# Editing a minibinder against a Cytophagales cupin

The target was a cupin from Cytophagales, or possibly one domain of it.

Target sequence: MSLTETYQYNGQGYYPFLIREGWQVAQLNYVEDRRPENIKSLEVHHLTDKAFMLIHGSALLVSAEINAENITYSMIHMNSGILYNIPKKVWHTVALKEETKVLIIEKDKTHLEDSELYDLNDKQYKQFLQEIHKIW

Starting binder, 71 residues: SLEEELGALRRAKFFLGHSYGYARGQLDQLPETPDNAQERQSIKFEIELLERKKEVVTREIARVEELIAQQ

Computed backbone of the complex, before any changes:
């Protein structure tokens, strides 16, 4: 039994390697669903913030404001060593390129208890892709 | 409609993916001891169920996407 615990995840997709009361640390690794062309929805959490940090690779952190049919996207090409916090009630998603790993710090059970999805319509999706392609 | 069905399937895939990752994380953080054997087995069954559900939803998404493309 070690006094220091170590964790590593080299699979695809979402994996929380530390789950504690009130907080968890997860990693999101590249999976095909995280390619821009495969991102068809935004997500929001109403009760908690969600923080992101790039470990390796290339990731685009997307925030959005939805006003009726119109979406204003804010897109950040993530840099290593910077912590990006998405406040509660902010629509967001993250796009990844191959071999990318992103650390996520969040309230425990957020995806079980506090997640809502917004499905992009054709116009919103095309705008999403157009804006991504301008900077990534 | 097919578009509504696709939306529901994509929503299901999103939540199944996160539930799967969470269950995997739970199992890996639960020590392999006799006291935990029953709980570990329960989580393993949940993981297997989630894998099957993910496979079904993925196939259904592909089927519905093909039908929409044929419209």
């Amino acid at each position: 039994m070690s006094l220091t615990e170590t964790y590593q995840y080299n699979g695809q997709g979402y994996y929380p390697f530390l789950i504690r009361e009130g907080w968890q640390v997860a990693q999101l690794n590249y999976v095909e669903d995280r390619r821009p062309e495969n991102i068809k929805s935004l997500e929001v959490h109403h009760l908690t913030d969600k923080a992101f940090m790039l470990i390796h690779g290339s990731a685009l952190l997307v925030s959005a404001e939805i006003n009726a049919e119109n979406i204003t996207y804010s897109m950040i090409h993530m840099n290593s060593g910077i912590l990006y916090n998405i406040p509660k009630k902010v629509w967001h998603t993250v796009a990844l390129k191959e071999e990318t790993k992103v650390l996520i710090i969040e309230k425990d059970k957020t995806h079980l208890e506090d997640s809502e999805l917004y499905d992009l319509n054709d116009k919103q999706y095309k705008q999403f892709l157009q804006e991504i392609h301008k900077i990534w | 409609s097919l578009e509504e069905e696709l939306g529901a399937l994509r929503r299901a895939k999103f939540f199944l993916g996160h539930s799967y990752g969470y269950a995997r994380g739970q199992l890996d953080q639960l020590p392999e001891t006799p006291d935990n054997a029953q709980e570990r087995q329960s989580i393993k069954f949940e993981i297997e169920l989630l894998e099957r559900k993910k496979e079904v939803v993925t196939r259904e998404i592909a089927r519905v996407e093909e039908l929409i493309a044929q419209q």

Every structure and every change in binding described here came from a model's predictions for each variant, and none was measured.

1. With R10→H/R24→K included, the binder was predicted to track the running best, then the starting design, closely. Both positions lay on the binder's first helix. Histidine still rested against target K40, without arginine's like-charge pairing, and lysine took over the contact with target Y15. Easing the possible repulsion brought no net gain, and neither edit was kept.

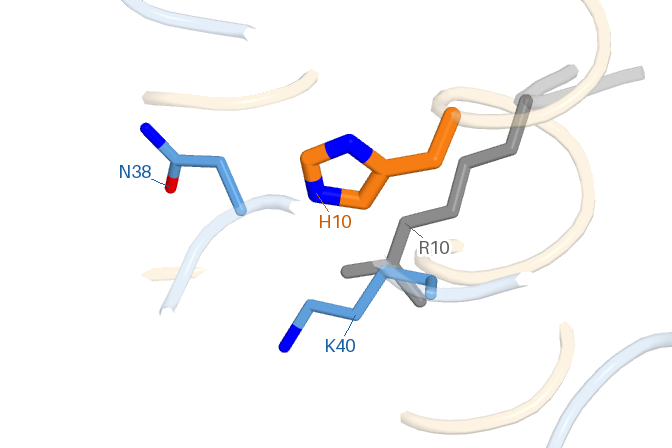
R10→H beside target N38 and K40, with the old side chain in gray, the new one in orange and target residues in blue. Here and below, any dashes link polar atoms that lie close in one sampled model; the text counts only contacts that most of the models share.

2. K13→R left the binder's predicted hold on the target about as it was. Arginine made the same salt bridge to target D33 as lysine had, so either positive side chain seemed to serve. The starting design remained the running best.

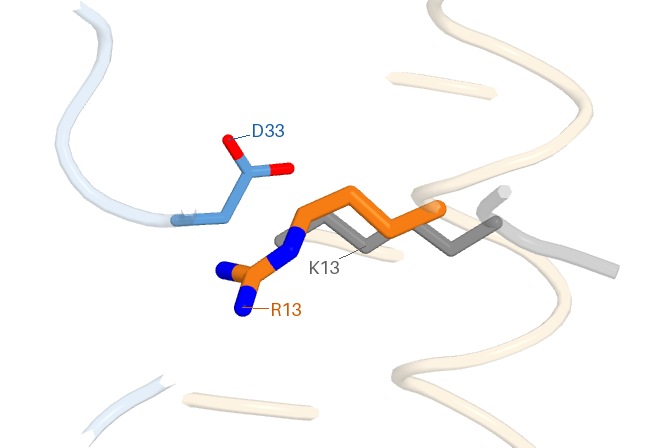
K13→R beside target D33.

3. The F14→L variant was predicted to bind worse and was dropped. The phenylalanine had lain against target E43 and L117, whereas leucine reached only L117, and the neighbouring binder F15 came away from target S115 and L117. The larger ring probably both filled this site and helped seat its neighbour.

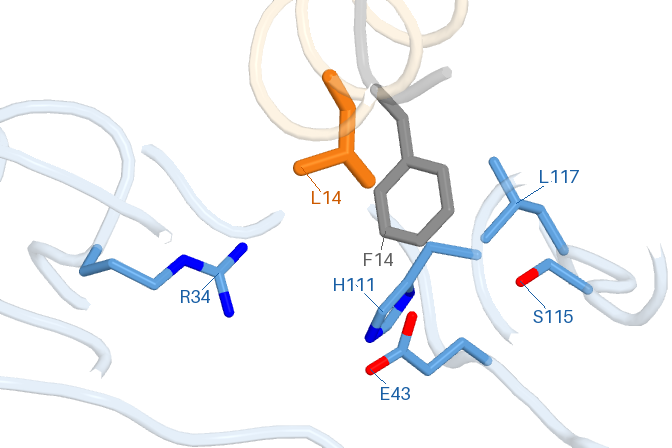
F14→L among target R34, E43, H111, S115 and L117.

4. The binder was next changed by H18→N/R24→F, and predicted binding suffered. Histidine had touched target Y14 and H111; asparagine stayed with H111 and hydrogen-bonded to its backbone, but lost Y14. Phenylalanine at 24 still met target Y15. The lost ring contact was the likelier cause, though the pair could not establish that, and neither edit was kept.

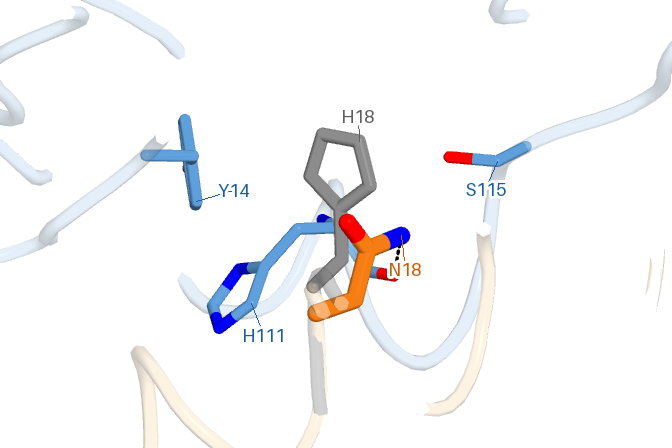
H18→N near target Y14, H111 and S115.

5. The predicted affinity with R11→L/Y22→D trailed far behind that of the running best, and the model could no longer place the binder reliably. Binder R11 had lain along target L117 and formed a salt bridge with D119, while binder Y22 had nestled against target I19, K109 and L112. A short, charged aspartate would suit that largely hydrophobic patch poorly, but either edit could have contributed, and both were discarded.

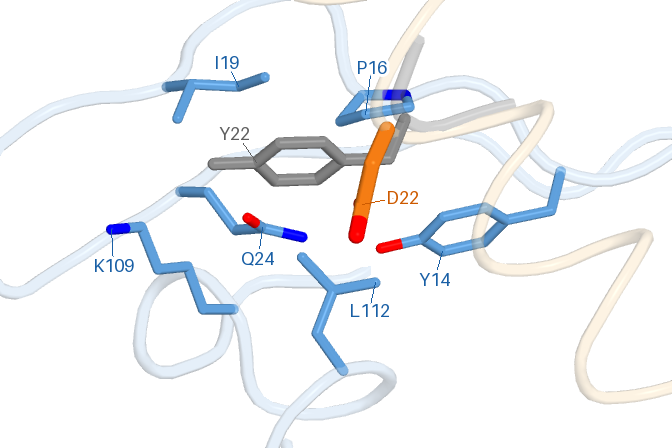
Y22→D laid onto the earlier design's pose, with target Y14, P16, I19, Q24, K109 and L112.

6. Introducing G21→M/Y22→R sharply decreased predicted affinity, again leaving no dependable binding geometry and nothing to keep. Binder G21 had only skimmed target Y14, Y15 and P16, so methionine may have been too bulky there. Arginine at 22 also removed the ring and could have brought a positive charge close to target K109.

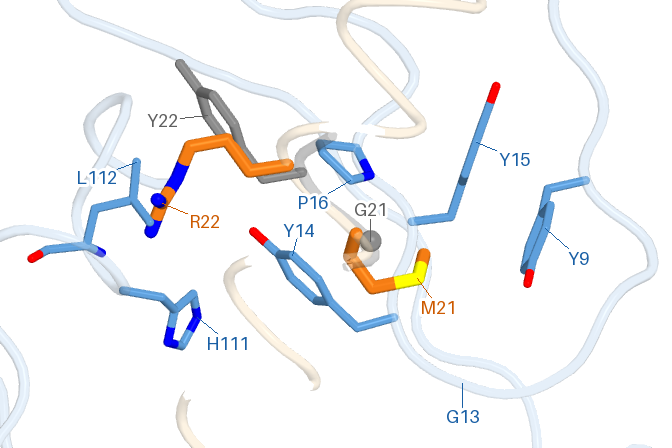
Y22→R and G21→M laid onto the earlier design's pose, near target Y14, Y15, P16, H111 and L112.

7. Carrying R24→A/Q29→N, the binder was expected to underperform the running best. Alanine still touched target Y15. Glutamine at 29 had hydrogen-bonded to the backbone of target P16, F17 and I19 and lain against F17, L18 and I19; the shorter asparagine retained only the bond to F17. Reduced reach was a plausible cause, but so was trimming the arginine, and the pair was set aside.

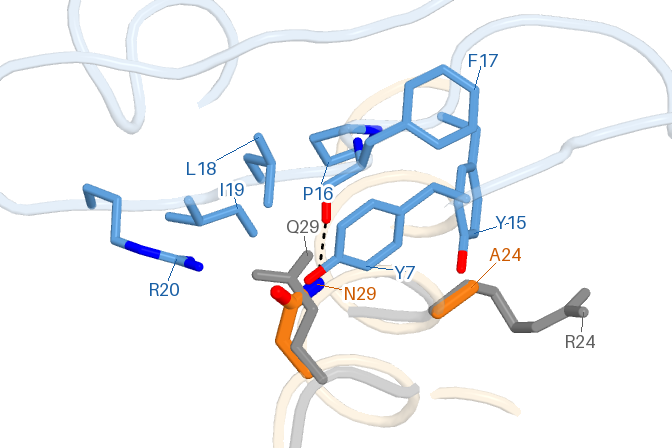
Q29→N and R24→A near target Y7 and the stretch from Y15 to R20.

8. H18→Q loosened the binder's predicted hold and was not retained. Like asparagine before it, glutamine stayed against target H111 but lost target Y14. This time the edit stood alone, which strengthened the inference that a flat aromatic ring bridged those residues better than an amide did.

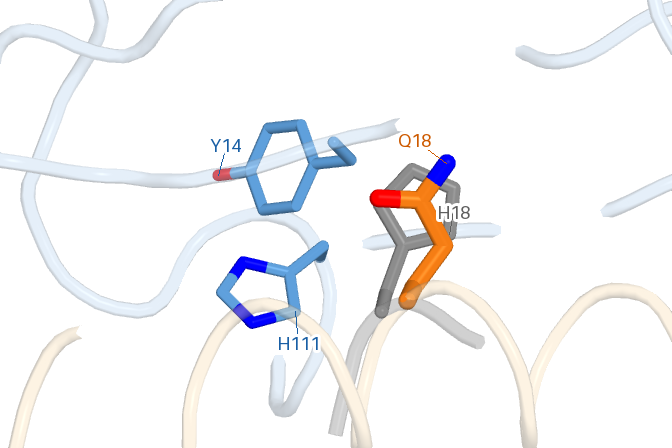
H18→Q with target Y14 and H111.

9. The R11→L/F14→L variant bound worse in the model and was also dropped. Both leucines touched target L117, but position 11 lost its salt bridge to target D119 and position 14 its contact with E43. The binder shifted: its R10 took up the bridge to D119, its F15 moved from target S115 and L117 to L112, and its Y22 left target I19. Since F14→L had been unfavourable alone, the cost of R11→L remained unclear.

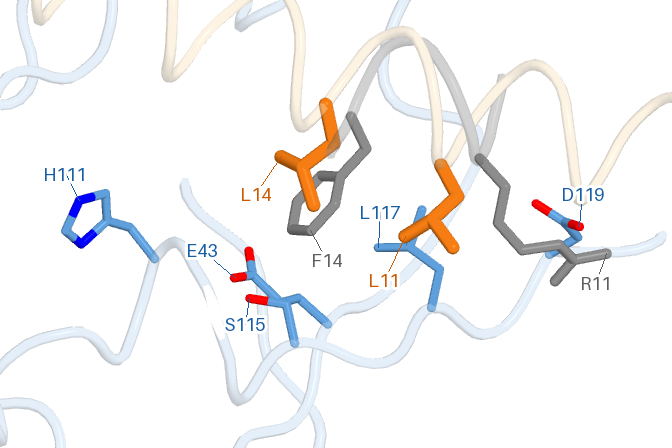
R11→L and F14→L among target E43, H111, S115, L117 and D119.

10. After the edits R11→A/Q26→N, predicted binding was severely impaired, with no trustworthy placement of the binder. Alanine gave up the charge that had paired with target D119 and most of the chain that had covered L117. Binder Q26 had merely grazed target I19. Position 11 was therefore the stronger suspect, although the old contacts did not fully explain so large a fall. Neither edit went forward.

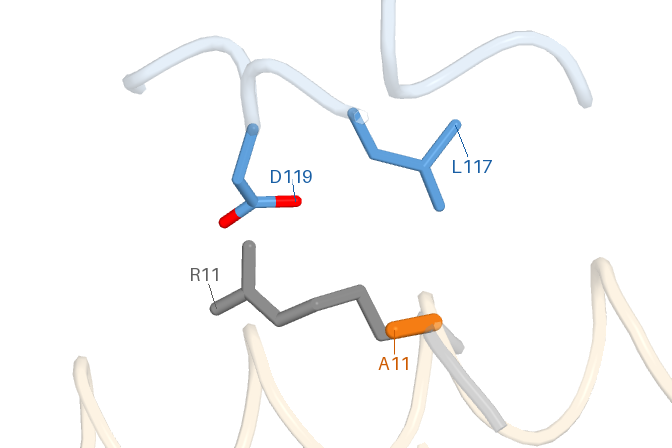
R11→A beside target L117 and D119.

11. The affinity computed for F15→M/Y22→I fell far short of the running best's, and the model again failed to settle on a complex. The discarded variant had lost the binder's ring against target S115 and L117 as well as the one against I19, K109 and L112. Both replacements were hydrophobic, which suggested that ring shape or size mattered at one or both sites.

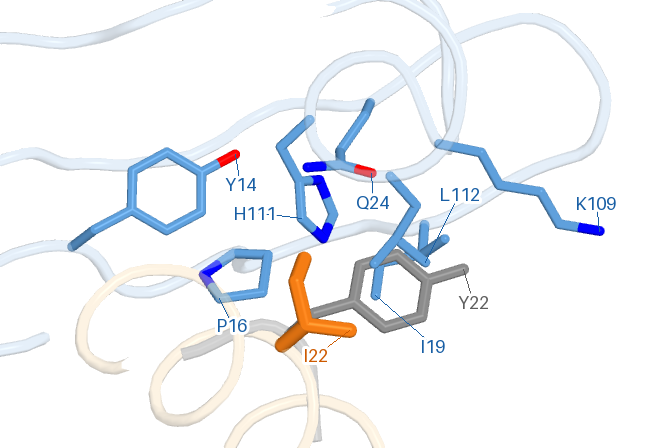
Y22→I among target Y14, P16, I19, Q24, K109, H111 and L112.

12. Introducing R24→S/Q29→Y lowered predicted affinity, so the starting design still stood. Serine remained in touch with target Y15. Tyrosine lay against target Y7, Y15 and F17 and hydrogen-bonded to the backbone of Q8, but gave up glutamine's backbone bonds. As in variant 7, a shortened residue 24 accompanied the edit at 29, so the blame could not be assigned.

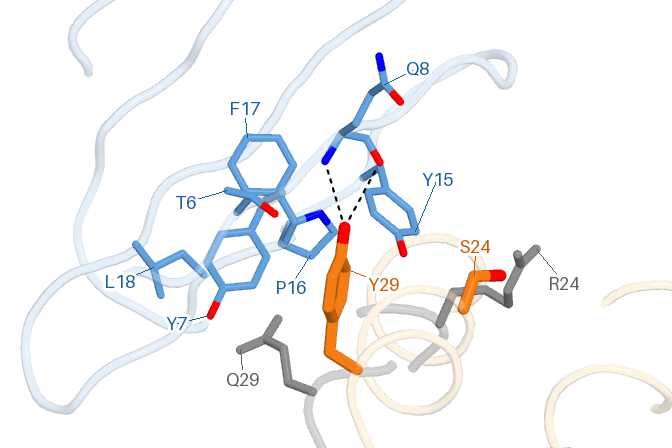
Q29→Y and R24→S near target Y7, Q8, Y15, P16 and F17.

13. With G25→S in place, the binder was predicted to outbind the running best by a wide margin. Glycine had hardly reached target Y15, P16 and I19; serine fitted against Y15 and P16 and hydrogen-bonded to the P16 backbone. Binder Y22 gained contact with target Y14 and a hydrogen bond to target Q24. Binder Q29 gave up its bond to P16 and its side-on contacts with F17 and L18, and now met target Y7. A small hydroxyl-bearing side chain apparently filled a gap and seated the helix better. This variant became the running best.

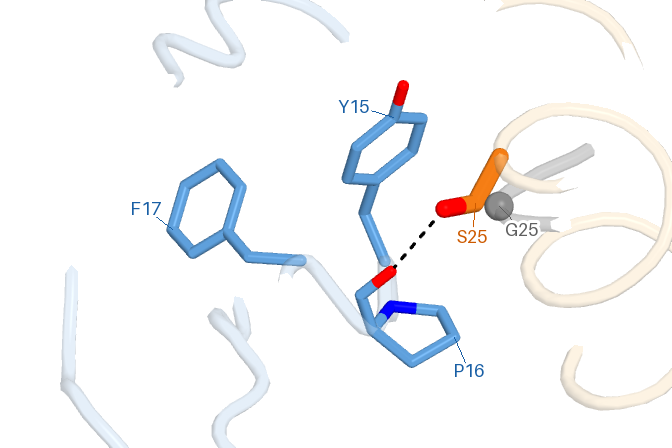
G25→S beside target Y15, P16 and F17.

14. R10→N/R11→K left the predicted hold much as it was in the new running best, and was not adopted. Asparagine made only glancing contact with target K40. Lysine still lay along target L117 but formed no salt bridge with D119. That bridge thus looked dispensable here, unless removing the positive charge beside K40 had offset its loss.

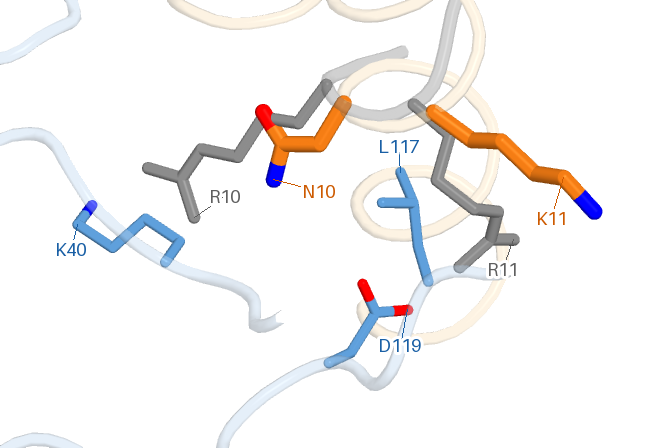
R11→K and R10→N with target K40, L117 and D119.

15. The K13→H variant was predicted to bind about equally and was not kept. Histidine scarcely reached target D33, so the salt bridge disappeared, while binder F14 picked up a contact with target S115. Taken with K13→R, this suggested that the charge pair contributed little.

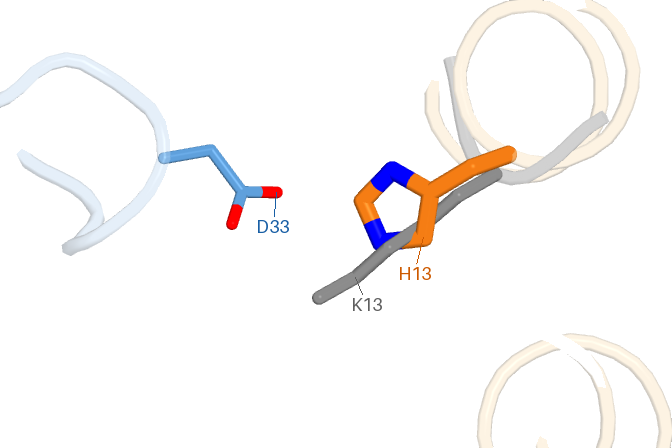
K13→H beside target D33.

16. Changing the binder by G21→A/Q29→A had no net effect on predicted binding, and the running best stood. Alanine at 21 found room against target Y14. Alanine at 29 lost glutamine's contact with target Y7 and its bond to the F17 backbone, and binder H18 lost a hydrogen bond to target H111. Either Q29 mattered little once S25 was present, or the added methyl group at 21 compensated.

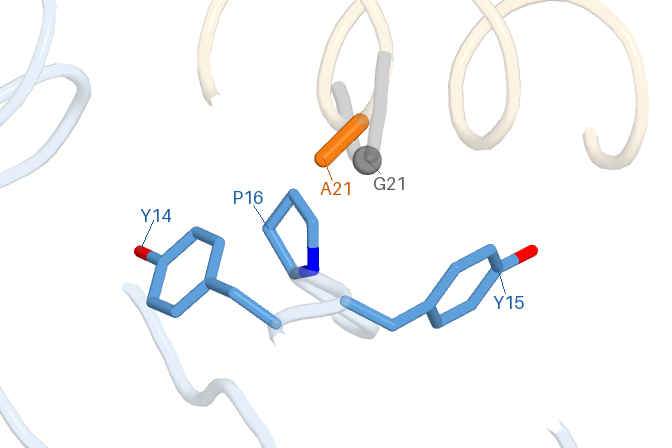
G21→A near target Y14, Y15 and P16.

17. The predicted affinity conferred by G7→N/H18→Y exceeded that of the running best. Asparagine rested against target D119, which glycine had only brushed. Tyrosine preserved the contacts with target Y14 and H111, and exchanged histidine's hydrogen bond to H111 for one to target R34. A longer aromatic side chain fitted the earlier evidence at 18, but neither edit was tested alone. Both were carried forward in the new running best.

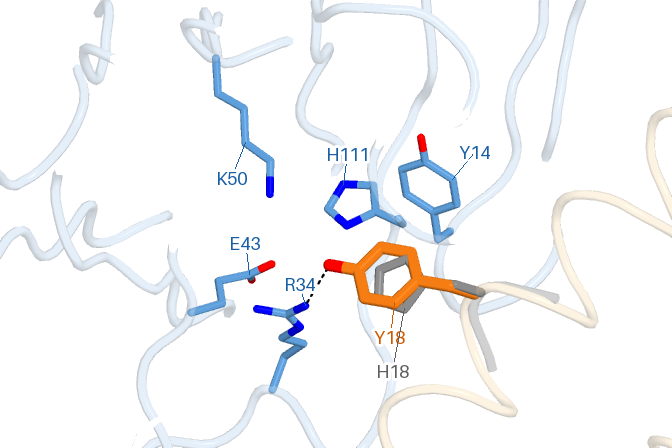
H18→Y among target Y14, R34, E43, K50 and H111.

18. Introducing S1→G/F15→Y left predicted affinity essentially unchanged. Position 1, in the binder's terminal loop, had no lasting contact with the target in either form. The new tyrosine kept the ring against target S115 and L117 and added a hydrogen bond to the S115 backbone, perhaps only repaying the cost of taking its hydroxyl away from water. The edits were not kept.

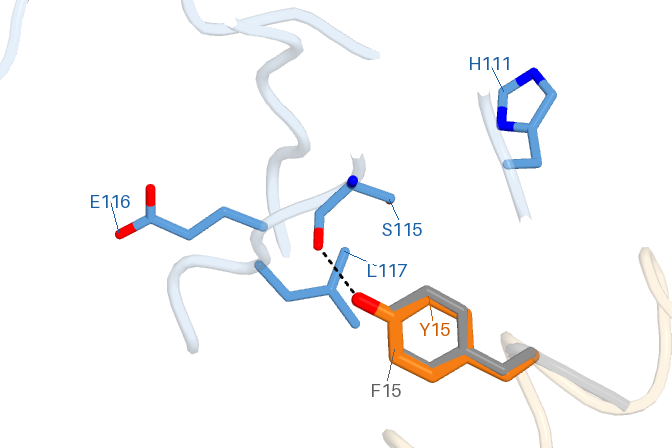
F15→Y near target H111, S115, E116 and L117.

The best design overall was variant 17, carrying G7→N/H18→Y/G25→S. It was predicted to bind far better than the starting design, with a confidently modelled interface.

Final binder: SLEEELNALRRAKFFLGYSYGYARSQLDQLPETPDNAQERQSIKFEIELLERKKEVVTREIARVEELIAQQ

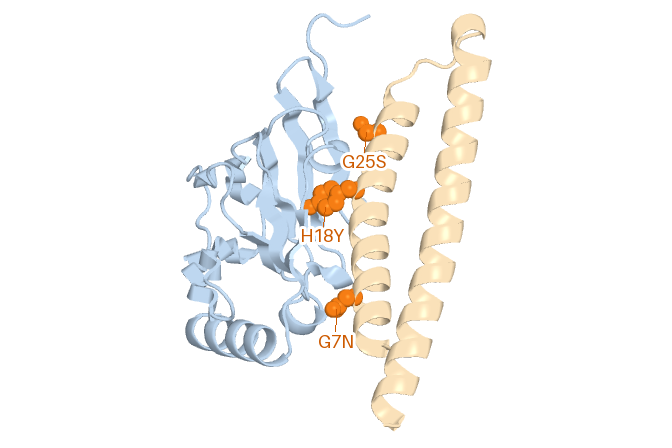
The final complex, with the target in pale blue, the binder in pale orange and the side chains that differ from the start as orange spheres.

For this target, the predictions favoured a single helical face built around aromatic side chains: phenylalanine at binder position 14 against target E43 and L117, phenylalanine or tyrosine at 15 against S115 and L117, tyrosine or histidine at 18 between Y14 and H111, and tyrosine at 22 by I19, K109 and L112. The clearest gain came from serine at 25, bonded to the target's P16 backbone. Tyrosine at 18 did well in combination with asparagine at 7, beside target D119.

The predictions also supported a long, basic side chain at binder position 11, along target L117, and glycine or alanine at 21. Arginine or lysine at 24 and aspartate at 28, which was never varied, engaged target Y15. Positions 10 and 13 were tolerant, as was 29 in the variant with S25 and A21.

The changes to avoid were leucine at 14 and glutamine at 18, each unfavourable alone. Every variant that replaced binder Y22 fared far worse in the predictions, though always with a second edit present, so the evidence favoured keeping that ring too.